# Shaping a nanobody against HigA

The target is killer suppression protein HigA, a bacterial protein. The site in question spans helices, neighbouring loops and a short strand near the start of the chain.

Target sequence: MDISFKNNRIEKICNNEKVMSKHLDKQNAKKLKQRLFELRAASSLDKISHLPPPRLHELDQDRNGQFAVDLKHPFRLIFEPDHDPVPRKSDGGIDRTLISAIKIIEVGVDYHGK

Starting nanobody (VHH): EVQLVESGGGLVQPGGSLTLSCAASGFTLSTRTTAWYRQAPGKKRELVAFITSGGFSLYMDSVKGRFTISRDNAKNSVYLQMNSLRAEDTAVYYCAASGRGRGFTSWGQGTLVTVSS

Modelled complex:
Amino acid sequence: MDISFKNNRIEKICNNEKVMSKHLDKQNAKKLKQRLFELRAASSLDKISHLPPPRLHELDQDRNGQFAVDLKHPFRLIFEPDHDPVPRKSDGGIDRTLISAIKIIEVGVDYHGK
Amino acid sequence: EVQLVESGGGLVQPGGSLTLSCAASGFTLSTRTTAWYRQAPGKKRELVAFITSGGFSLYMDSVKGRFTISRDNAKNSVYLQMNSLRAEDTAVYYCAASGRGRGFTSWGQGTLVTVSS
């Protein structure tokens, strides 16, 4: 999939080893690199497993329409579809088979405890 | 005008080596993520390797330890050193570069690699 970034800070964290290492510990940085490769290699979002290791799932509430994949527990990589309009199924849910572009929103957040 | 030009493809025996080159004009590769993709006949294009603007590299599992991506900023070029080539590596190889903060916006025309005895 095509990967874009919310802003320059997020882009540098994802693309620059020195910035990544300042933002994330070594294990989270390793997992971030692996998740970025998987996301970039996949043709569409439906190719990303809901099972570990990535454990893709859709967020709700104030993050409705955003998705998460795991880094080192409890930290996440958060992104959203980068389509206008966002492809949807007849029931109104996001059609993951049609998501070919994503935007990275946050890196290394724990939204369960923080 | 933005261009990516691949070169270095050819016919090679199994176990052999090739170096692919991707030269950019009209923009600077050092500020971009650059990737090599490949497409075998009748198959979908697949990501082989990428190198980020910050200089780290990642590879698909089947090429780890055999392929190396690198960037030469002075030549505004990215390379793919391919060693221990196998028949399954036969494909057209494409160079791609990101737009700033965007997905891959520039693509080369491709260079054919054939691994055959």

Every structure and binding effect described here is a computational prediction rather than a measurement. Residues are numbered sequentially along each chain, not by an antibody scheme.

The starting nanobody meets the target mainly through its second binding loop, CDR2, helped by framework residues L47 and M60 and by F104 in CDR3. A script picks the changes, always in the nanobody, and each mutant is built from and compared with the current lead.

## L29F and T52G

Problem: L29 in CDR1 has no lasting target contact, while T52 in CDR2 hydrogen-bonds to the backbone of target N15. Does this mutant hold on as well as before?

Solution: No, it is predicted to hold on less well. Neither new residue engages the target, and binder F56 loses target C14, although binder T33 and S53 gain hydrogen bonds to N15. Either change could be responsible, and the starting design stays.

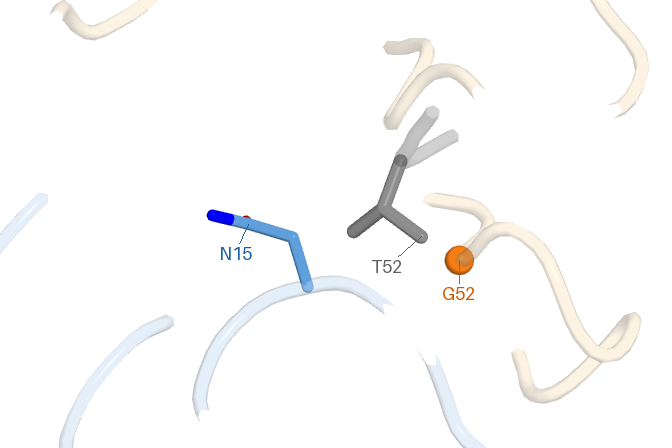
T52G beside target N15, with the old side chain gray, the new one orange and the target blue. Each close-up shows one of several predicted models, with close polar atoms joined by dashes; the description keeps to bonds found in a majority of the models.

## S53T, G54Q and G101H

Problem: In CDR2, S53 grazes target N15 and G54 shares a backbone hydrogen bond with it. G101 in CDR3 brushes target S4, F5 and E11. Is this mutant a stronger binder?

Solution: No, it is computed to be about equivalent, and is not kept. Q54 trades the backbone bond for a hydrogen bond to target N16. CDR3 gains contacts with target D2 and D82 but loses packing on R40, so the exchanges may cancel.

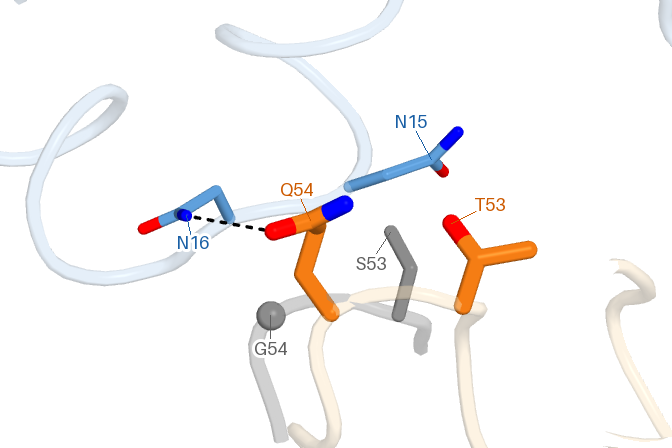
G54Q and S53T with target N15 and N16.

## G55T, L58Y and G101N

Problem: L58 in CDR2 rests against target K33 and F37, while both glycines make only glancing contact. What happens to binding?

Solution: It likely drops sharply. No reliable bound arrangement emerges, so there are no new contacts to explain the loss.

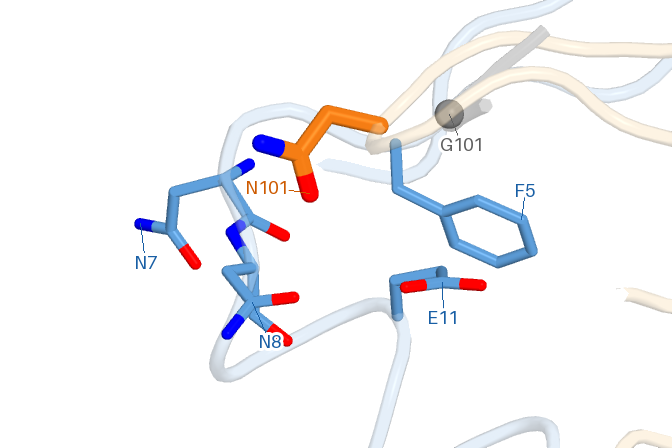
G101N with target F5, N7, N8 and E11.

## F50K, G54V and F56W

Problem: In CDR2, F50 lies against target F37 and R40, G54 bonds to N15, and F56 nestles among target C14, N15, E17, M20 and K33. Would these changes be a gain or a loss?

Solution: A large predicted loss, with no dependable placement on the target. Lysine near target R40 may bring charge repulsion, though the other changes could also matter.

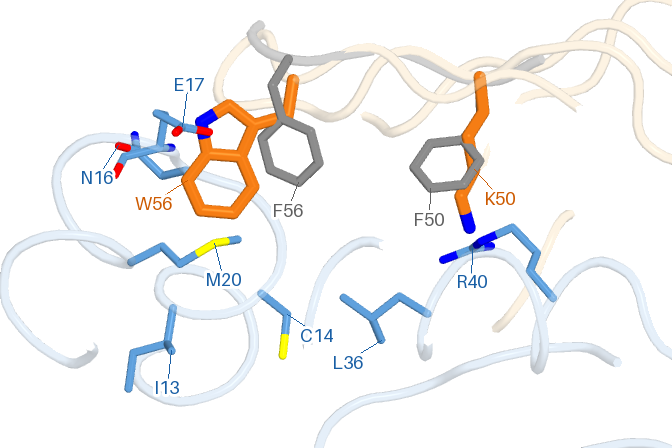
F56W and F50K overlaid on the earlier pose, near target C14, E17, M20 and R40.

## T33S, G54N and L58Q

Problem: T33 in CDR1 skims target N15 and R40, G54 bonds to N15, and L58 covers target K33 and F37. Does the mutant keep its grip?

Solution: No, its modelled grip is far weaker, and its position is uncertain. Polar glutamine may be a poor partner for the ring of target F37.

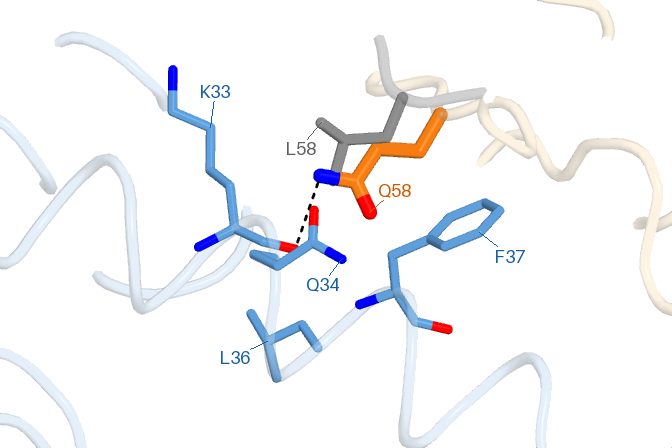
L58Q with target K33, Q34, L36 and F37.

## T52H, L58Q and R102T

Problem: T52 bonds to target N15, L58 meets target K33 and F37, and R102 in CDR3 brushes target I3 and S4. Is this mutant stronger than the current lead?

Solution: No, it is predicted to be much weaker, with no trustworthy complex. L58Q is again a suspect, and histidine may crowd position 52.

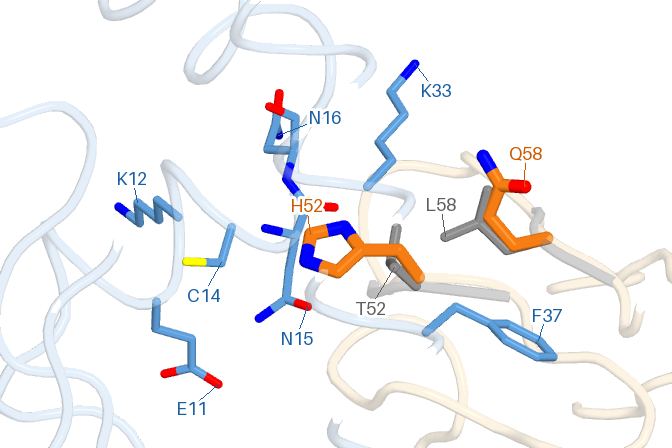
T52H and L58Q overlaid on the earlier pose, near target N15, K33 and F37.

## F50V and G101S

Problem: F50 presses on target F37 and R40, and G101 lightly touches target S4, F5 and E11. Which way does binding move?

Solution: It likely goes up, and this mutant becomes the current lead. V50 keeps target F37 but gives up R40, while S101 only grazes target S4. These contacts do not explain the gain.

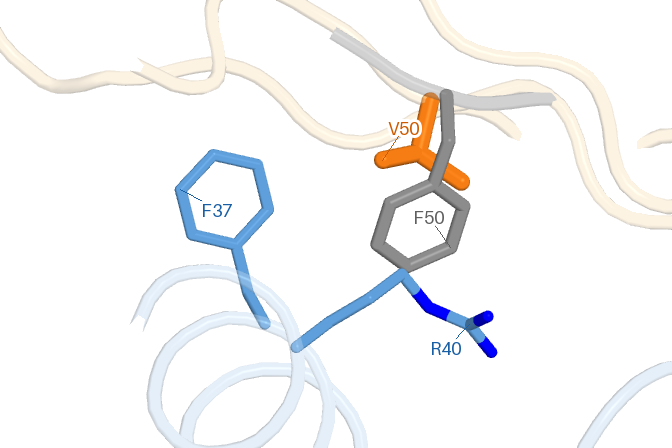
F50V with target F37 and R40.

## V50F, L58N and S101G

Problem: V50 touches target F37, L58 sits on target K33 and F37, and S101 skims target S4. Is this set a gain or a loss?

Solution: A large computed loss, with no credible bound structure. Two changes are reversions, making this the starting design plus L58N. That points to leucine's importance, probably as a nonpolar cover for target F37 and the carbon chain of K33.

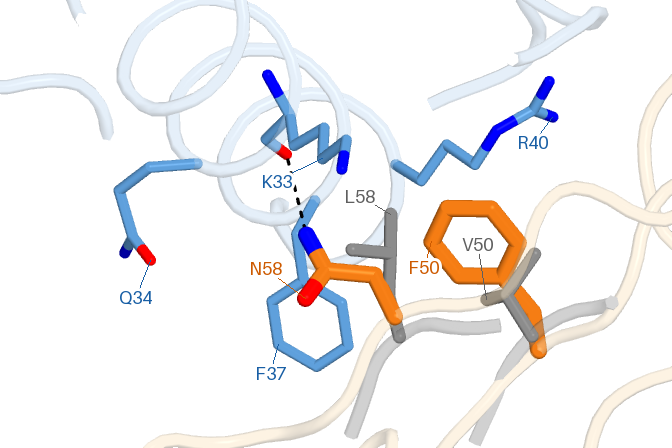
L58N and V50F with target K33, Q34, F37 and R40.

## T33E, F56N and G103R

Problem: T33 grazes target N15 and R40, and G103 in CDR3 grazes target D2 and I3. F56 spans target C14 through E17, M20 and K33. Does the mutant hold on as well?

Solution: No, it is expected to hold on far less well. E33 and R103 form salt bridges with target R40 and D2 respectively, but N56 reaches only C14 and N15. The charge pairs apparently cannot replace the ring's broad packing.

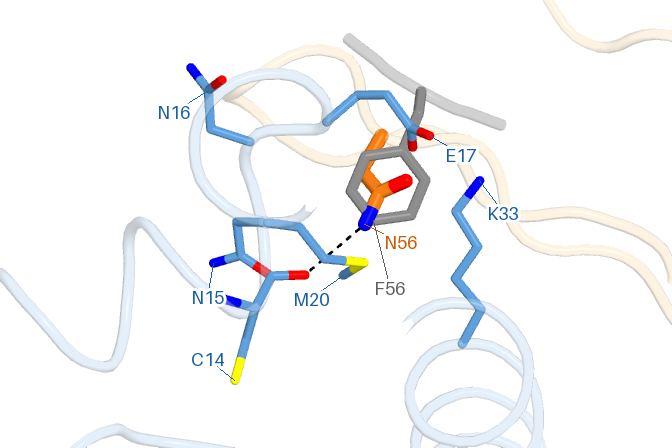
F56N with target C14, N15, N16, E17, M20 and K33.

## F56N and F104N

Problem: F56 fills the patch around target M20, while F104 now just brushes target D2 and R40. Is this a stronger binder?

Solution: No, it is predicted to be far weaker and cannot be placed reliably. Both F56N mutants fare badly, suggesting that a small polar side chain suits this patch poorly, although neither tests it alone.

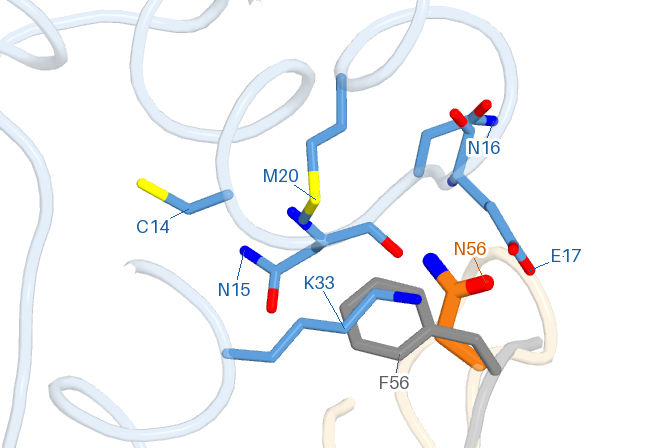
F56N overlaid on the earlier pose, near target N15, E17, M20 and K33.

## V50I, S53I and F56W

Problem: V50 meets target F37, S53 skims target N15, and F56 lies across target C14 through E17, M20 and K33. What happens to binding?

Solution: It likely goes down. I50 adds contact with target R40, but W56 retains only E17, M20 and K33. The larger ring may fit less well beside target N15.

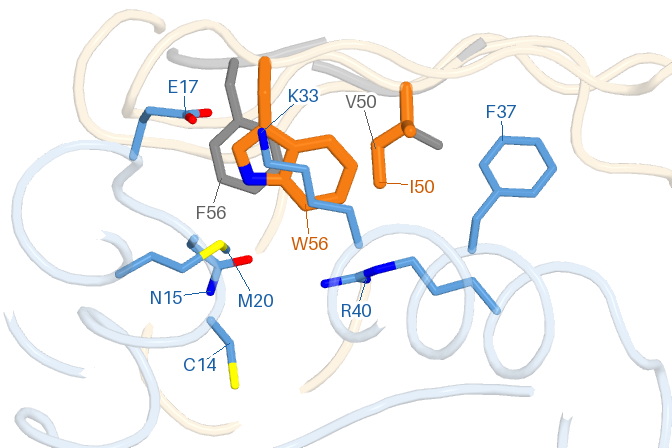
F56W and V50I with target N15, E17, M20, K33, F37 and R40.

## G54S, S101G and R102K

Problem: G54 bonds to the backbone of target N15, while S101 and R102 graze target S4 and D2. Would binding gain or lose?

Solution: It is predicted to lose heavily, leaving no dependable complex to inspect. The cause is unclear, since an earlier mutant tolerates losing glycine at 54 and the starting design already has G101.

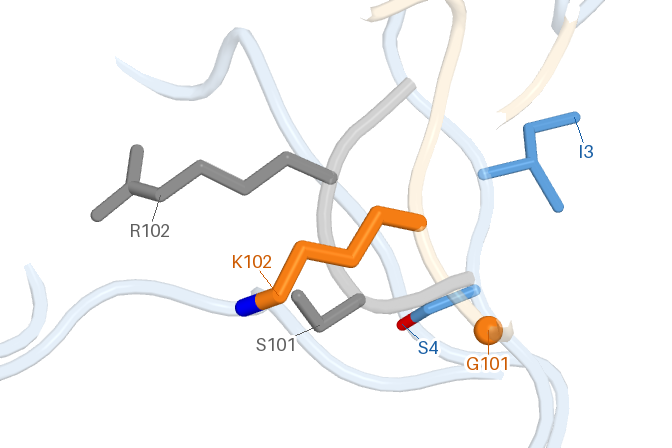
R102K and S101G with target I3 and S4.

## F56I, L58Y and R100K

Problem: F56 occupies the target's M20 patch, L58 rests on target K33 and F37, and R100 in CDR3 brushes target E11. Is the hold as good as before?

Solution: No, the modelled hold is weaker. Y58 adds target L36 and a hydrogen bond to R40, but I56 loses target C14 and binder V50 loses F37. The added contacts may come at the expense of the existing fit.

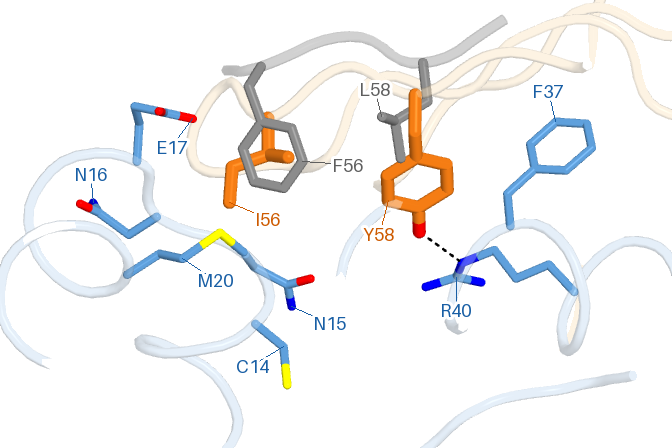
F56I and L58Y with target C14, N15, M20, F37 and R40.

## V50F, T52G and R100G

Problem: V50 touches target F37, T52 bonds to the backbone of target N15, and R100 skims target E11. Is this mutant stronger than the current lead?

Solution: Yes, it is predicted to be much stronger, and it becomes the current lead. F50 regains target R40. Binder S53 takes over the backbone pairing with N15 from G54, and binder S101 forms a backbone hydrogen bond with target F5. Contacts from binder F56 to target N16 and binder M60 to target F37 disappear.

The glycines may let both loops settle against the target's backbone. No single change earns the credit, especially as T52G also appears in the weaker L29F mutant.

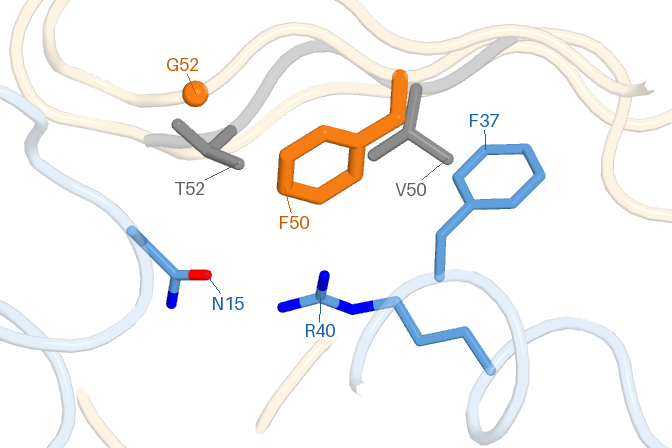
V50F and T52G with target N15, F37 and R40.

## G52Y, G100A and S101Q

Problem: G52 grazes target N15 and G100 grazes target N8 and E11. S101 bonds to target F5 and leans on N7. How does binding respond?

Solution: It likely falls steeply. Y52 reaches target E17, M20 and K33, but binder S53 loses its bonds to N15, and Q101 lacks the bond to F5. Added bulk plausibly pushes the loops out of alignment.

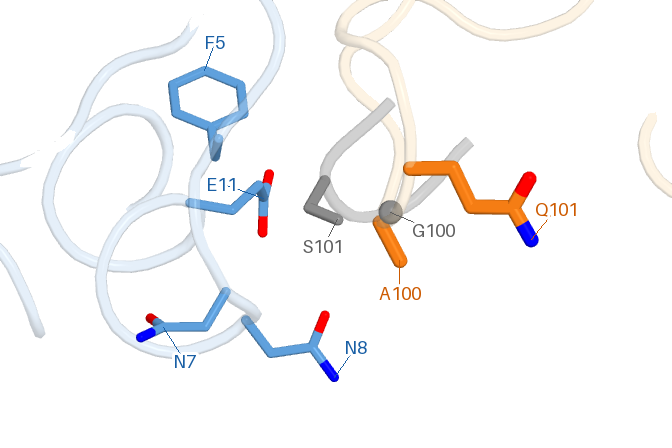
S101Q and G100A with target F5, N7, N8 and E11.

## G54Q and G103Y

Problem: G54 now only brushes target N15 through E17, and G103 skims target I3 and S4. Is replacing them a gain or a loss?

Solution: A large predicted loss. Q54 touches target E17, and Y103 makes extensive contact, including hydrogen bonds to target I3 and N15. However, the nanobody shifts and its S53 loses the bonds to N15, which may outweigh the additions.

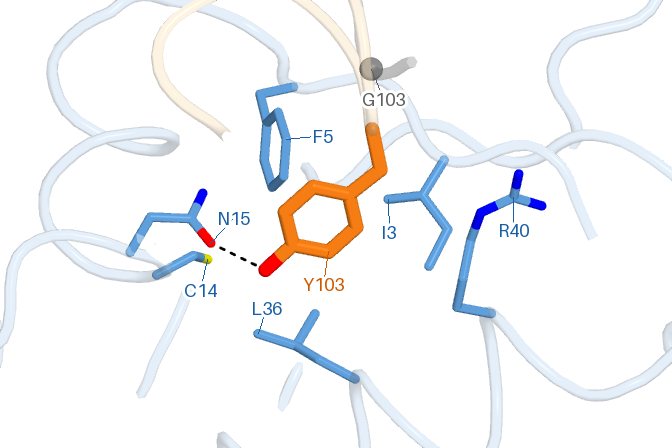
G103Y with target I3, F5, C14, N15, L36 and R40.

## G54Q and S101W

Problem: G54 sits lightly by target N15 through E17, while S101 engages target F5 and N7. Does this mutant hold on as well as the current lead?

Solution: No, it is computed to hold on far less well. W101 keeps the F5 bond and adds target N8 and E11, and Q54 meets target N16 and E17, so the contacts offer no clear explanation. G54Q may be less tolerable in the rearranged CDR2, but it is never tested alone.

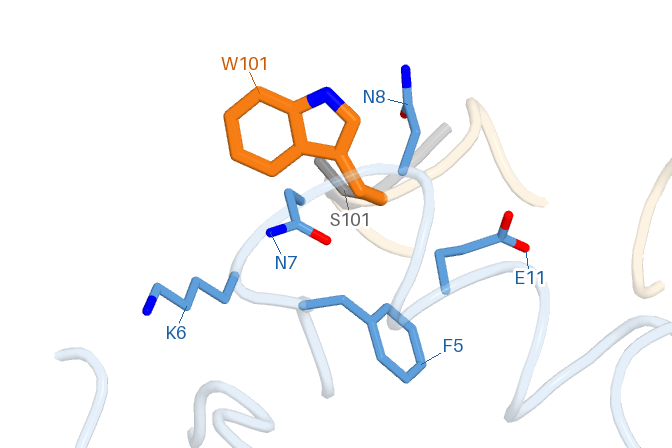
S101W with target F5, K6, N7, N8 and E11.

## The resulting nanobody

The best design is the V50F, T52G, R100G mutant. With F50 restored, it differs from the start by T52G, R100G and G101S. It is predicted to bind far better than the start, with a confidently modelled interface.

Final sequence: EVQLVESGGGLVQPGGSLTLSCAASGFTLSTRTTAWYRQAPGKKRELVAFIGSGGFSLYMDSVKGRFTISRDNAKNSVYLQMNSLRAEDTAVYYCAASGGSRGFTSWGQGTLVTVSS

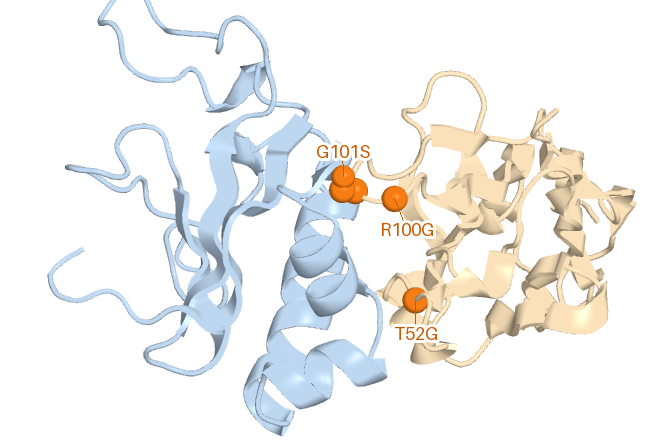
The whole final complex, with the target pale blue, the nanobody pale orange and side chains that differ from the start as orange spheres.

## What HigA wants from a binder

The predictions favor a nonpolar core on the target's helices. Binder L47, F50 and L58 surround target F37, while binder F56 lies against target N15, E17, M20 and K33. Position 50 accepts phenylalanine or valine, depending on context. Every mutant that replaces F56 or L58 fares worse, with the cleanest evidence against L58N.

Around that core, the predictions favor small residues and backbone hydrogen bonds: binder S53 with target N15, and binder S101 with target F5, each preceded by a glycine. In CDR1, T31 and T33 add support at target K12 and N15.

They disfavor polar replacements at binder positions 56 and 58, and combinations that add bulk at 52, 54, 101 or 103 once those backbone bonds are in place. Extra salt bridges or aromatic contacts are not expected to help when they cost the core packing or the backbone pairing.